Mutating a nanobody against an MqsA family antitoxin

The target is a bacterial MqsA family antitoxin from a type II toxin-antitoxin system.

Target sequence: MSKDDNCPLCKGHMIKGTTTFTVDYEKGVIVVRHVPALVCAQCGEAWIEDEQSAKLEAFVQEAKNHARQLEVIDMAA

Starting nanobody binder, numbered sequentially along the chain: EVQLVESGGGLVQPGGSLRLSCAASGFLIILYYMSWVRQAPGKGLEWVSYIAQNRGRTNYADSVKGRFTISRDNSKNTLYLQMNSLRAEDTASYYCARNKSYTMEYDVWGQGTLVTVSS

Co-folded model of the target and the binder:
């Protein structure tokens, strides 16, 4: 179905790997390390798929609820 | 409920500038590739720009490179398109869209905002 599964930036191949997710919210920042992702072998651009995105959204909501200024989560731990 | 609401369109003279906004609700825009797509009167859809999830690398159609800038403010969950050096051929309805993945397939659309570039 898809004509082009390659990286949208550089047309490199997407391979399984991990990436770091970082987001600022109003009163703090959350960093989630070792998020499973498809990673471009050529340029390093990453795509975090829906299953992992749902987990990340939950982490962000939890950090907001506790009003933390900095939270670091390791998904490989 | 997942929604995208565009604003900022209007009438502008050639060479002018406009800034479009797209307020997102029901999801975090940082988790998705987000795009601007436009449709000139009587024409098909034309992809304009995207910003990637997370780190937010950007890409542009050749027709707008150097004139348009996509950006986002994650704390406001809002996507922007700064349009400079506008031309008559930029006249279109501009849509904010959420990409399904890193491909050019979209699963959420805004209602659009009209930009008219005319003397």
């Amino acid at each position: 179905m898809s004509k082009d599964d390659n990286c949208p930036l550089c047309k490199g191949h997407m391979i399984k790997g991990t990436t770091t997710f970082t987001v600022d919210y109003e009163k703090g920042v959350i960093v989630v390390r070792h998020v499973p992702a498809l990673v471009c072998a050529q340029c390093g651009e990453a795509w975090i798929e829906d299953e992992q995105s749902a987990k990340l959204e939950a982490f962000v909501q939890e950090a907001k609820n506790h009003a933390r200024q900095l939270e670091v989560i390791d998904m490989a731990a | 409920e997942v929604q995208l609401v565009e604003s900022g369109g209007g009438l502008v003279q050639p060479g002018g500038s406009l800034r479009l906004s797209c307020a997102a609700s029901g999801f975090l825009i940082i988790l998705y590739y987000m795009s601007w797509v436009r449709q000139a009167p009587g024409k098909g859809l034309e992809w304009v720009s995207y910003i990637a999830q997370n780190r937010g690398r950007t890409n542009y159609a050749d027709s707008v490179k150097g004139r348009f800038t996509i950006s986002r403010d994650n704390s406001k969950n809002t996507l922007y398109l700064q349009m400079n050096s506008l031309r008559a051929e930029d006249t279109a309805s501009y849509y904010c869209a959420r990409n399904k993945s890193y491909t050019m397939e979209y699963d959420v659309w805004g209602q659009g905002t009209l930009v008219t570039v005319s003397s």

Every structure and outcome described here is a computed prediction, not a measurement.

Trial 1. Q: Binder Q53 lies against target W47 and I48 and hydrogen-bonds to the I48 backbone, while binder R57 touches target L9 and forms a salt bridge with E45. What do Q53->I and R57->K do together? A: They are predicted to be harmful, so the starting design remains the incumbent, the best so far. Isoleucine touches only I48 and lysine only L9. Losing the polar links probably matters, though neither mutation can be blamed alone.

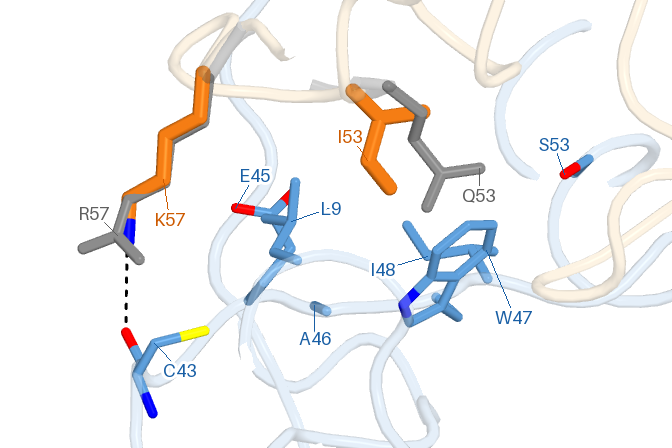
Q53->I and R57->K, with old side chains gray, new ones orange, and target residues including L9, E45, W47 and I48 blue. Here and below, any dashes link polar atoms that lie close in one sampled model; the text goes by what most predictions agree on, which may be fewer bonds.

Trial 2. Q: Binder Y33 touches target P8 and W47 and hydrogen-bonds to E45; binder N54 touches target F21 and hydrogen-bonds to the T20 and T22 backbone. How do Y33->M and N54->H fare? A: The pair is predicted to be harmless but no gain, so the incumbent stays. Methionine only grazes W47, while histidine keeps F21 and the T22 bond. New contacts elsewhere, including binder L31 and Y32 with target S53, may offset the losses.

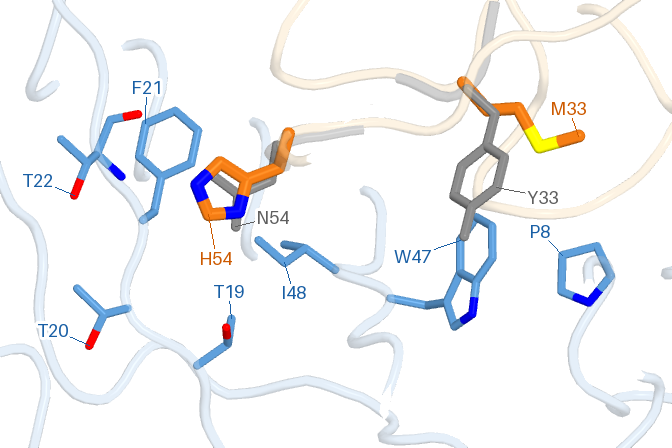
Y33->M and N54->H with target P8, T20, F21, T22 and W47.

Trial 3. Q: Binder L31 nestles against target F21 and the helix residues S53, L56 and E57. What follows from L31->F? A: This mutation is predicted to be harmless, without displacing the incumbent. Phenylalanine meets the same residues, suggesting room for a larger nonpolar side chain.

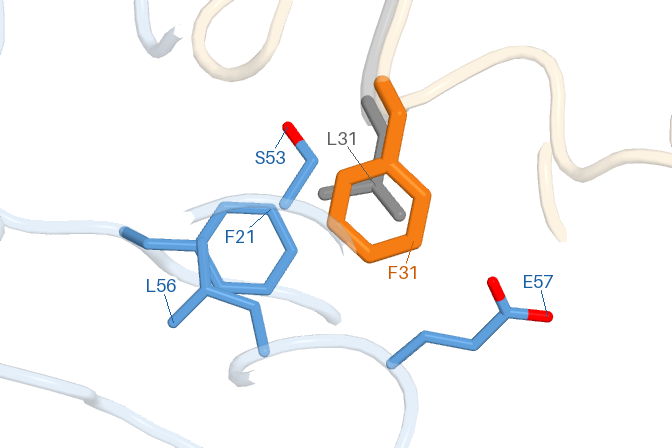
L31->F with target F21, S53, L56 and E57.

Trial 4. Q: What about binder L31->M, at that same patch? A: It is predicted to be harmless, and the incumbent keeps its leucine. Methionine preserves the contacts, so nonpolar character seems to matter more than exact shape.

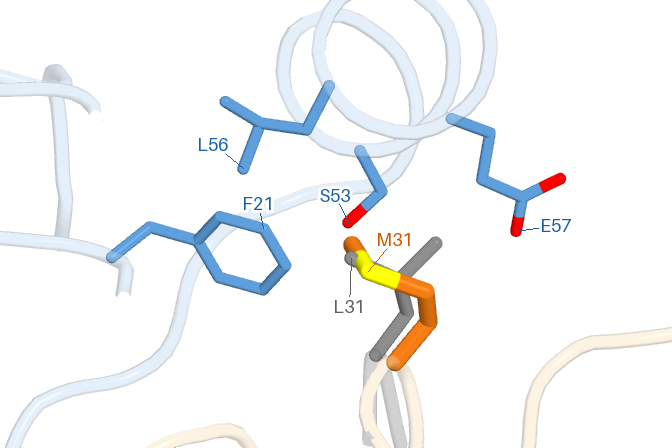
L31->M beside target F21, S53, L56 and E57.

Trial 5. Q: Binder N54 reaches the target strand around T20, F21 and T22. What does N54->L do? A: The change is predicted to be harmful and is dropped. Leucine rests on target A46 and I48 instead. Its side chain cannot hydrogen-bond to the backbone, which is the likely cost.

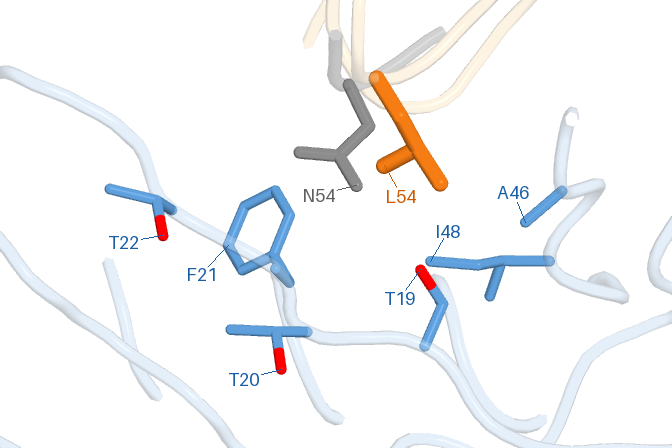
N54->L with target T20, F21, T22, A46 and I48.

Trial 6. Q: Binder Y102, in CDR3, touches target D5, P8, M14 and W47 and hydrogen-bonds to the D5 backbone. How does Y102->E compare? A: Against the incumbent, it is predicted to be harmful. Glutamate leaves those partners and sits near target E49, while binder M104 picks up target P8 and L9. Lost nonpolar contact and repulsion between like charges probably both contribute.

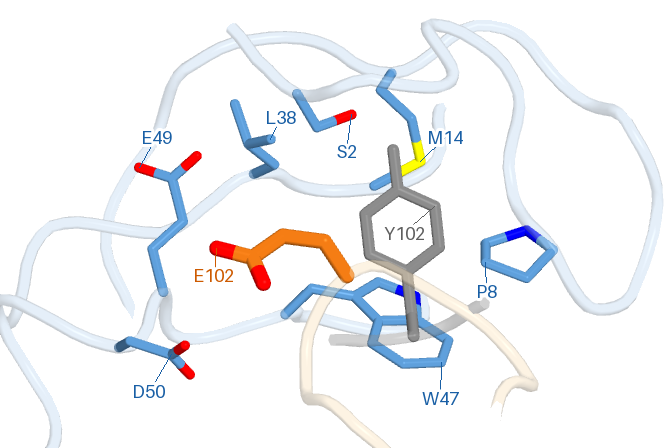
Y102->E with target P8, M14, W47 and E49.

Trial 7. Q: And if the same binder tyrosine undergoes Y102->L? A: Leucine is predicted to be harmless, though it is not adopted. It loses the D5 bond but still covers target P8, M14 and W47, and binder T103 gains target D4. Covering the nonpolar patch appears to be this position's main job.

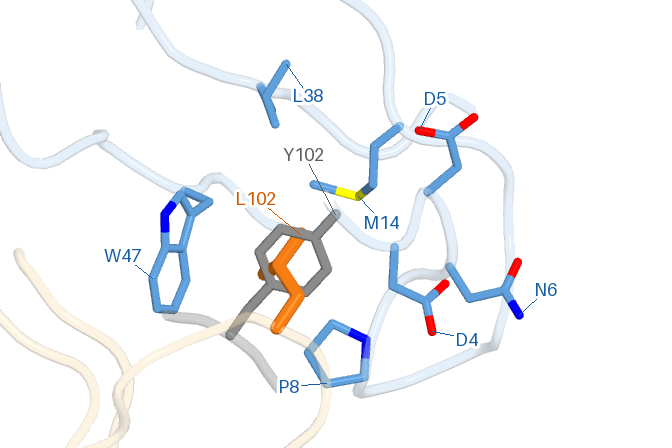
Y102->L with target D4, D5, P8, M14 and W47.

Trial 8. Q: Binder I30 rests on target F21 and V23. What is the effect of I30->Q? A: The incumbent stays, as the mutation is predicted to be harmful. Glutamine keeps both partners and adds a hydrogen bond to the target T22 backbone. That bond may not repay the cost of taking a polar amide out of water and placing it against nonpolar residues.

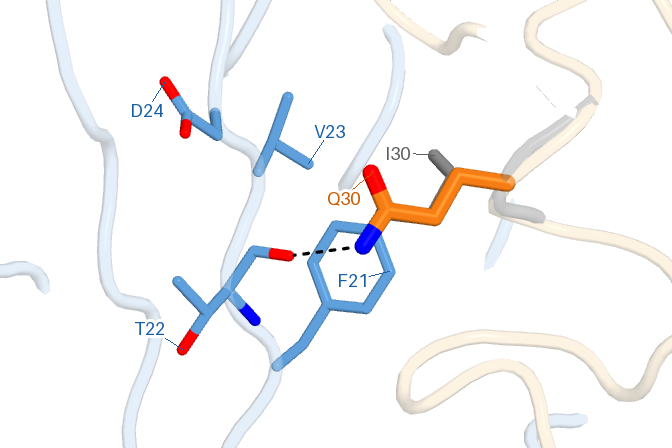
I30->Q with target F21, T22 and V23.

Trial 9. Q: Binder N54 bonds to the backbone of target T20 and T22. What happens when N54->Q lengthens it by one carbon? A: The longer amide is predicted to be harmful. It retains F21 and the T20 bond but loses T22. The tolerated histidine keeps T22 and leucine loses it, so that bond may be the important one.

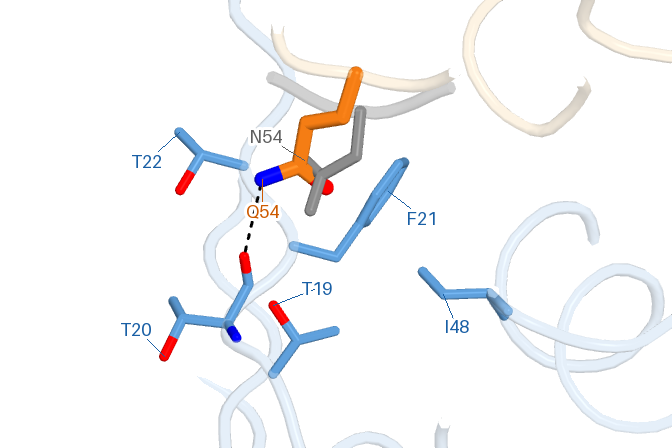
N54->Q with target T20, F21 and T22.

Trial 10. Q: Binder L31 meets target F21 and the neighboring helix, and binder Y102 covers target D5, P8, M14 and W47. What comes of L31->F with Y102->W? A: Together they are predicted to be harmful, and no reliable bound arrangement emerges. Since L31->F alone is tolerated, suspicion falls on the bulky tryptophan or the combination.

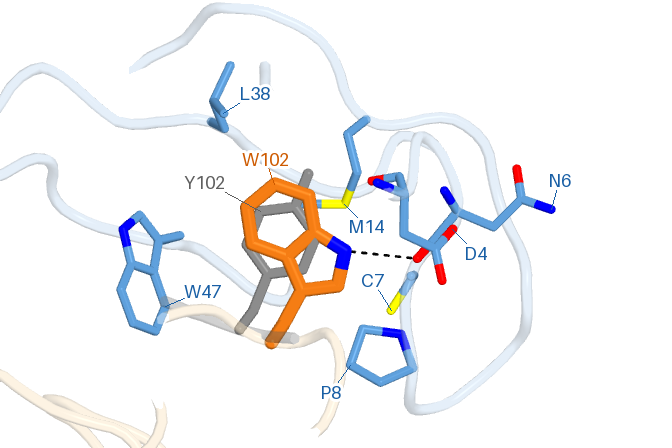
Y102->W with target P8, M14 and W47.

Trial 11. Q: Binder S101 touches target W47. What does removing its side chain through S101->G do? A: This is predicted to be helpful, and the variant becomes the incumbent. Glycine hardly reaches W47, so the contacts do not explain the gain. Its backbone freedom might let CDR3 settle more comfortably.

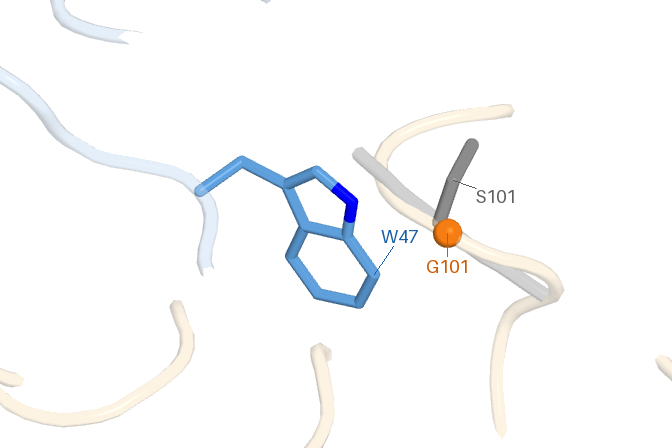
S101->G beside target W47.

Trial 12. Q: Binder Y33 contacts target P8, E45 and W47, and binder G101 skims W47. How do Y33->K and G101->Y fare? A: They are predicted to be very harmful. Lysine keeps only W47, the new tyrosine reaches target L38 and E49, and binder Y102 loses target M14. A charge beside nonpolar residues, extra bulk in the loop, or both could be responsible.

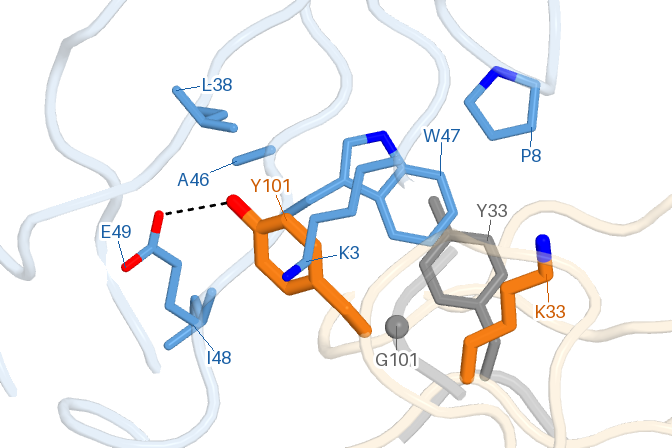
Y33->K and G101->Y with target P8, L38, W47 and E49.

Trial 13. Q: Binder I30 sits on target F21 and V23, while binder A52 just brushes target E45. What about I30->L with A52->Q? A: This combination is predicted to be severely harmful. The binder cannot be placed with confidence, leaving no contacts to interpret. Crowding where the small alanine sits is conceivable, but neither mutation is tested alone.

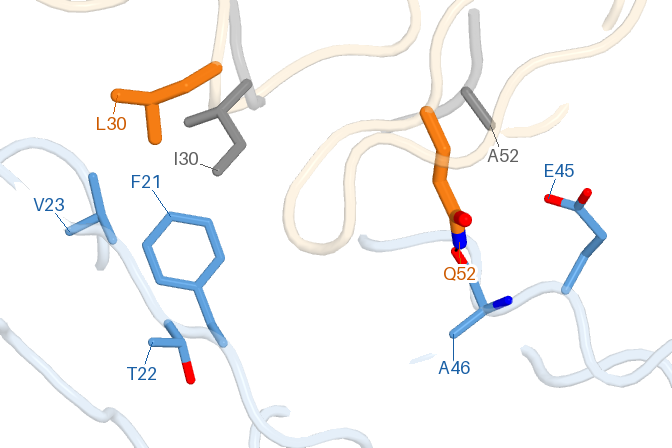
I30->L and A52->Q with target F21, V23 and E45.

Trial 14. Q: Binder L28 leans on target E57 and V60, and in this incumbent binder Y102 covers target P8, M14 and W47. What do L28->Q and Y102->F bring? A: The result is predicted to be very harmful, with no dependable model of the complex. Weaker nonpolar contact with the helix is one possibility, although the phenylalanine may also contribute.

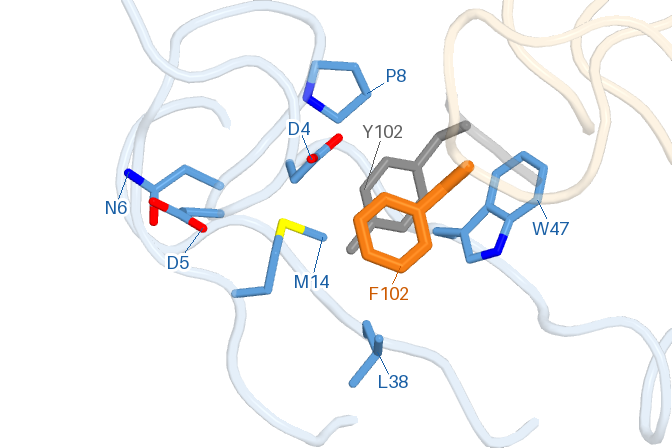
Y102->F with target P8, M14 and W47.

Trial 15. Q: Binder Q53 lies along target W47 and I48, bonding to the I48 backbone. How does Q53->T compare? A: It is predicted to be strongly harmful. Threonine bonds to the target A46 backbone instead and gives up both original partners. Like isoleucine earlier, this shorter, branched residue probably cannot combine glutamine's reach with its hydrogen bonding.

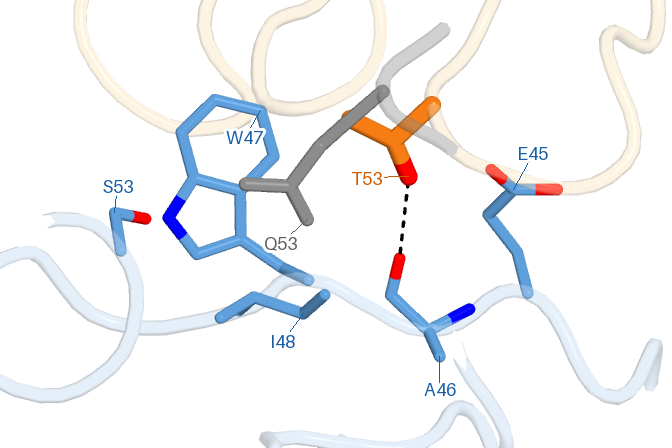
Q53->T with target A46, W47 and I48.

Trial 16. Q: Binder Y50 touches target L9 and hydrogen-bonds to the P8 backbone; binder N54 engages target T20, F21 and T22. What follows from Y50->I and N54->K? A: The pair is predicted to be very harmful, and the binder's placement becomes uncertain. Lysine may fit the strand poorly, but its effect cannot be separated from losing the aromatic ring.

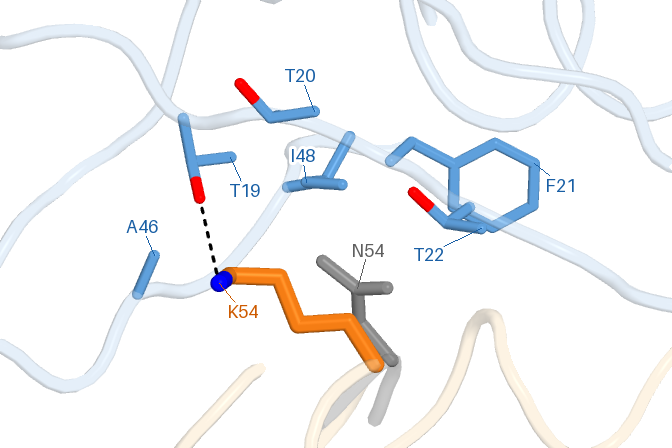
N54->K with target T20, F21 and T22.

Trial 17. Q: Binder L31 contacts target F21, S53, L56 and E57. What does L31->H do? A: Histidine is predicted to be harmful, so the incumbent stands. It gains a hydrogen bond to E57 but loses L56, and binder L28 slips off target V60. With phenylalanine and methionine tolerated, polarity is a likelier problem than size.

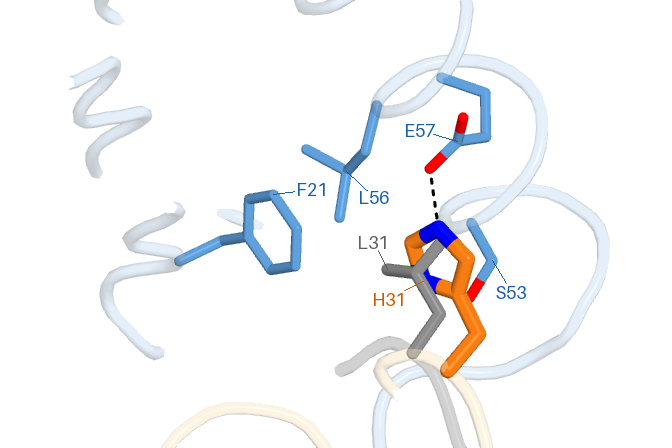
L31->H with target F21, S53, L56 and E57.

Trial 18. Q: Binder Y32 has no lasting target contact, while binder Y50 touches target L9 and bonds to the P8 backbone. How do Y32->R and Y50->F fare? A: They are predicted to be very helpful, and both enter the incumbent. Arginine forms a salt bridge with target D50, while phenylalanine gives up the hydrogen bond and lies against P8 and L9. The new charge pair and the nonpolar fit may each contribute, in unknown shares.

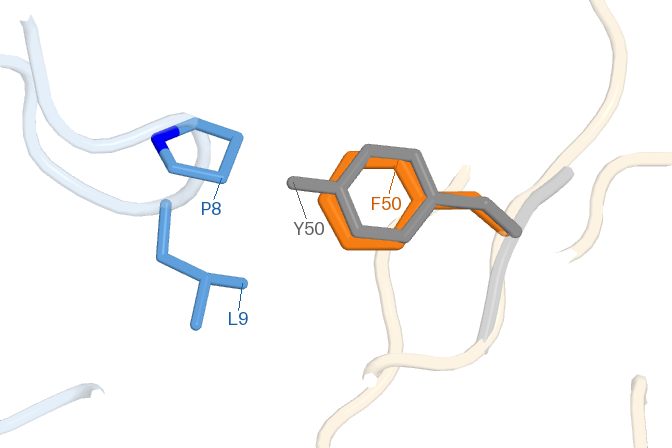
Y50->F with target P8 and L9.

The best design overall carries Y32->R, Y50->F and S101->G, and is predicted to be a far better binder than the start, with a confidently modelled interface.

Final sequence: EVQLVESGGGLVQPGGSLRLSCAASGFLIILRYMSWVRQAPGKGLEWVSFIAQNRGRTNYADSVKGRFTISRDNSKNTLYLQMNSLRAEDTASYYCARNKGYTMEYDVWGQGTLVTVSS

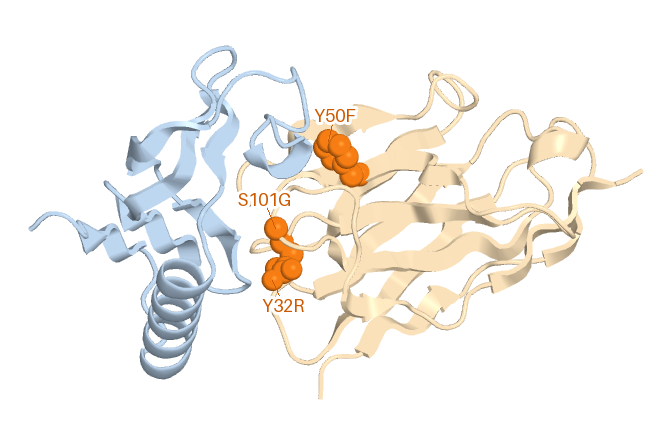
The final complex, with the target pale blue, the binder pale orange, and side chains that differ from the start as orange spheres.

Against this target, the predictions favor nonpolar cover over two patches. Binder L28, I30 and L31 cover target F21, V23 and the helix from S53 to V60, with leucine, phenylalanine or methionine all acceptable at 31. Binder Y33, F50 and Y102 cover target P8, L9, M14 and W47. Leucine can serve at binder position 102, and glycine is preferred to serine at 101.

They also favor well-placed polar side chains: binder Q53 reaching the target I48 backbone, and binder N54 reaching the target T20 and T22 backbone. Binder R32 and R57 pair with target D50 and E45 respectively, although neither position is tested alone.

The predictions disfavor glutamine at binder position 30, histidine at 31, threonine at 53, leucine or glutamine at 54, and a negative charge at 102. The first three each make a new hydrogen bond and still fare worse, so an added bond is not enough reason to give up a side chain that already fits.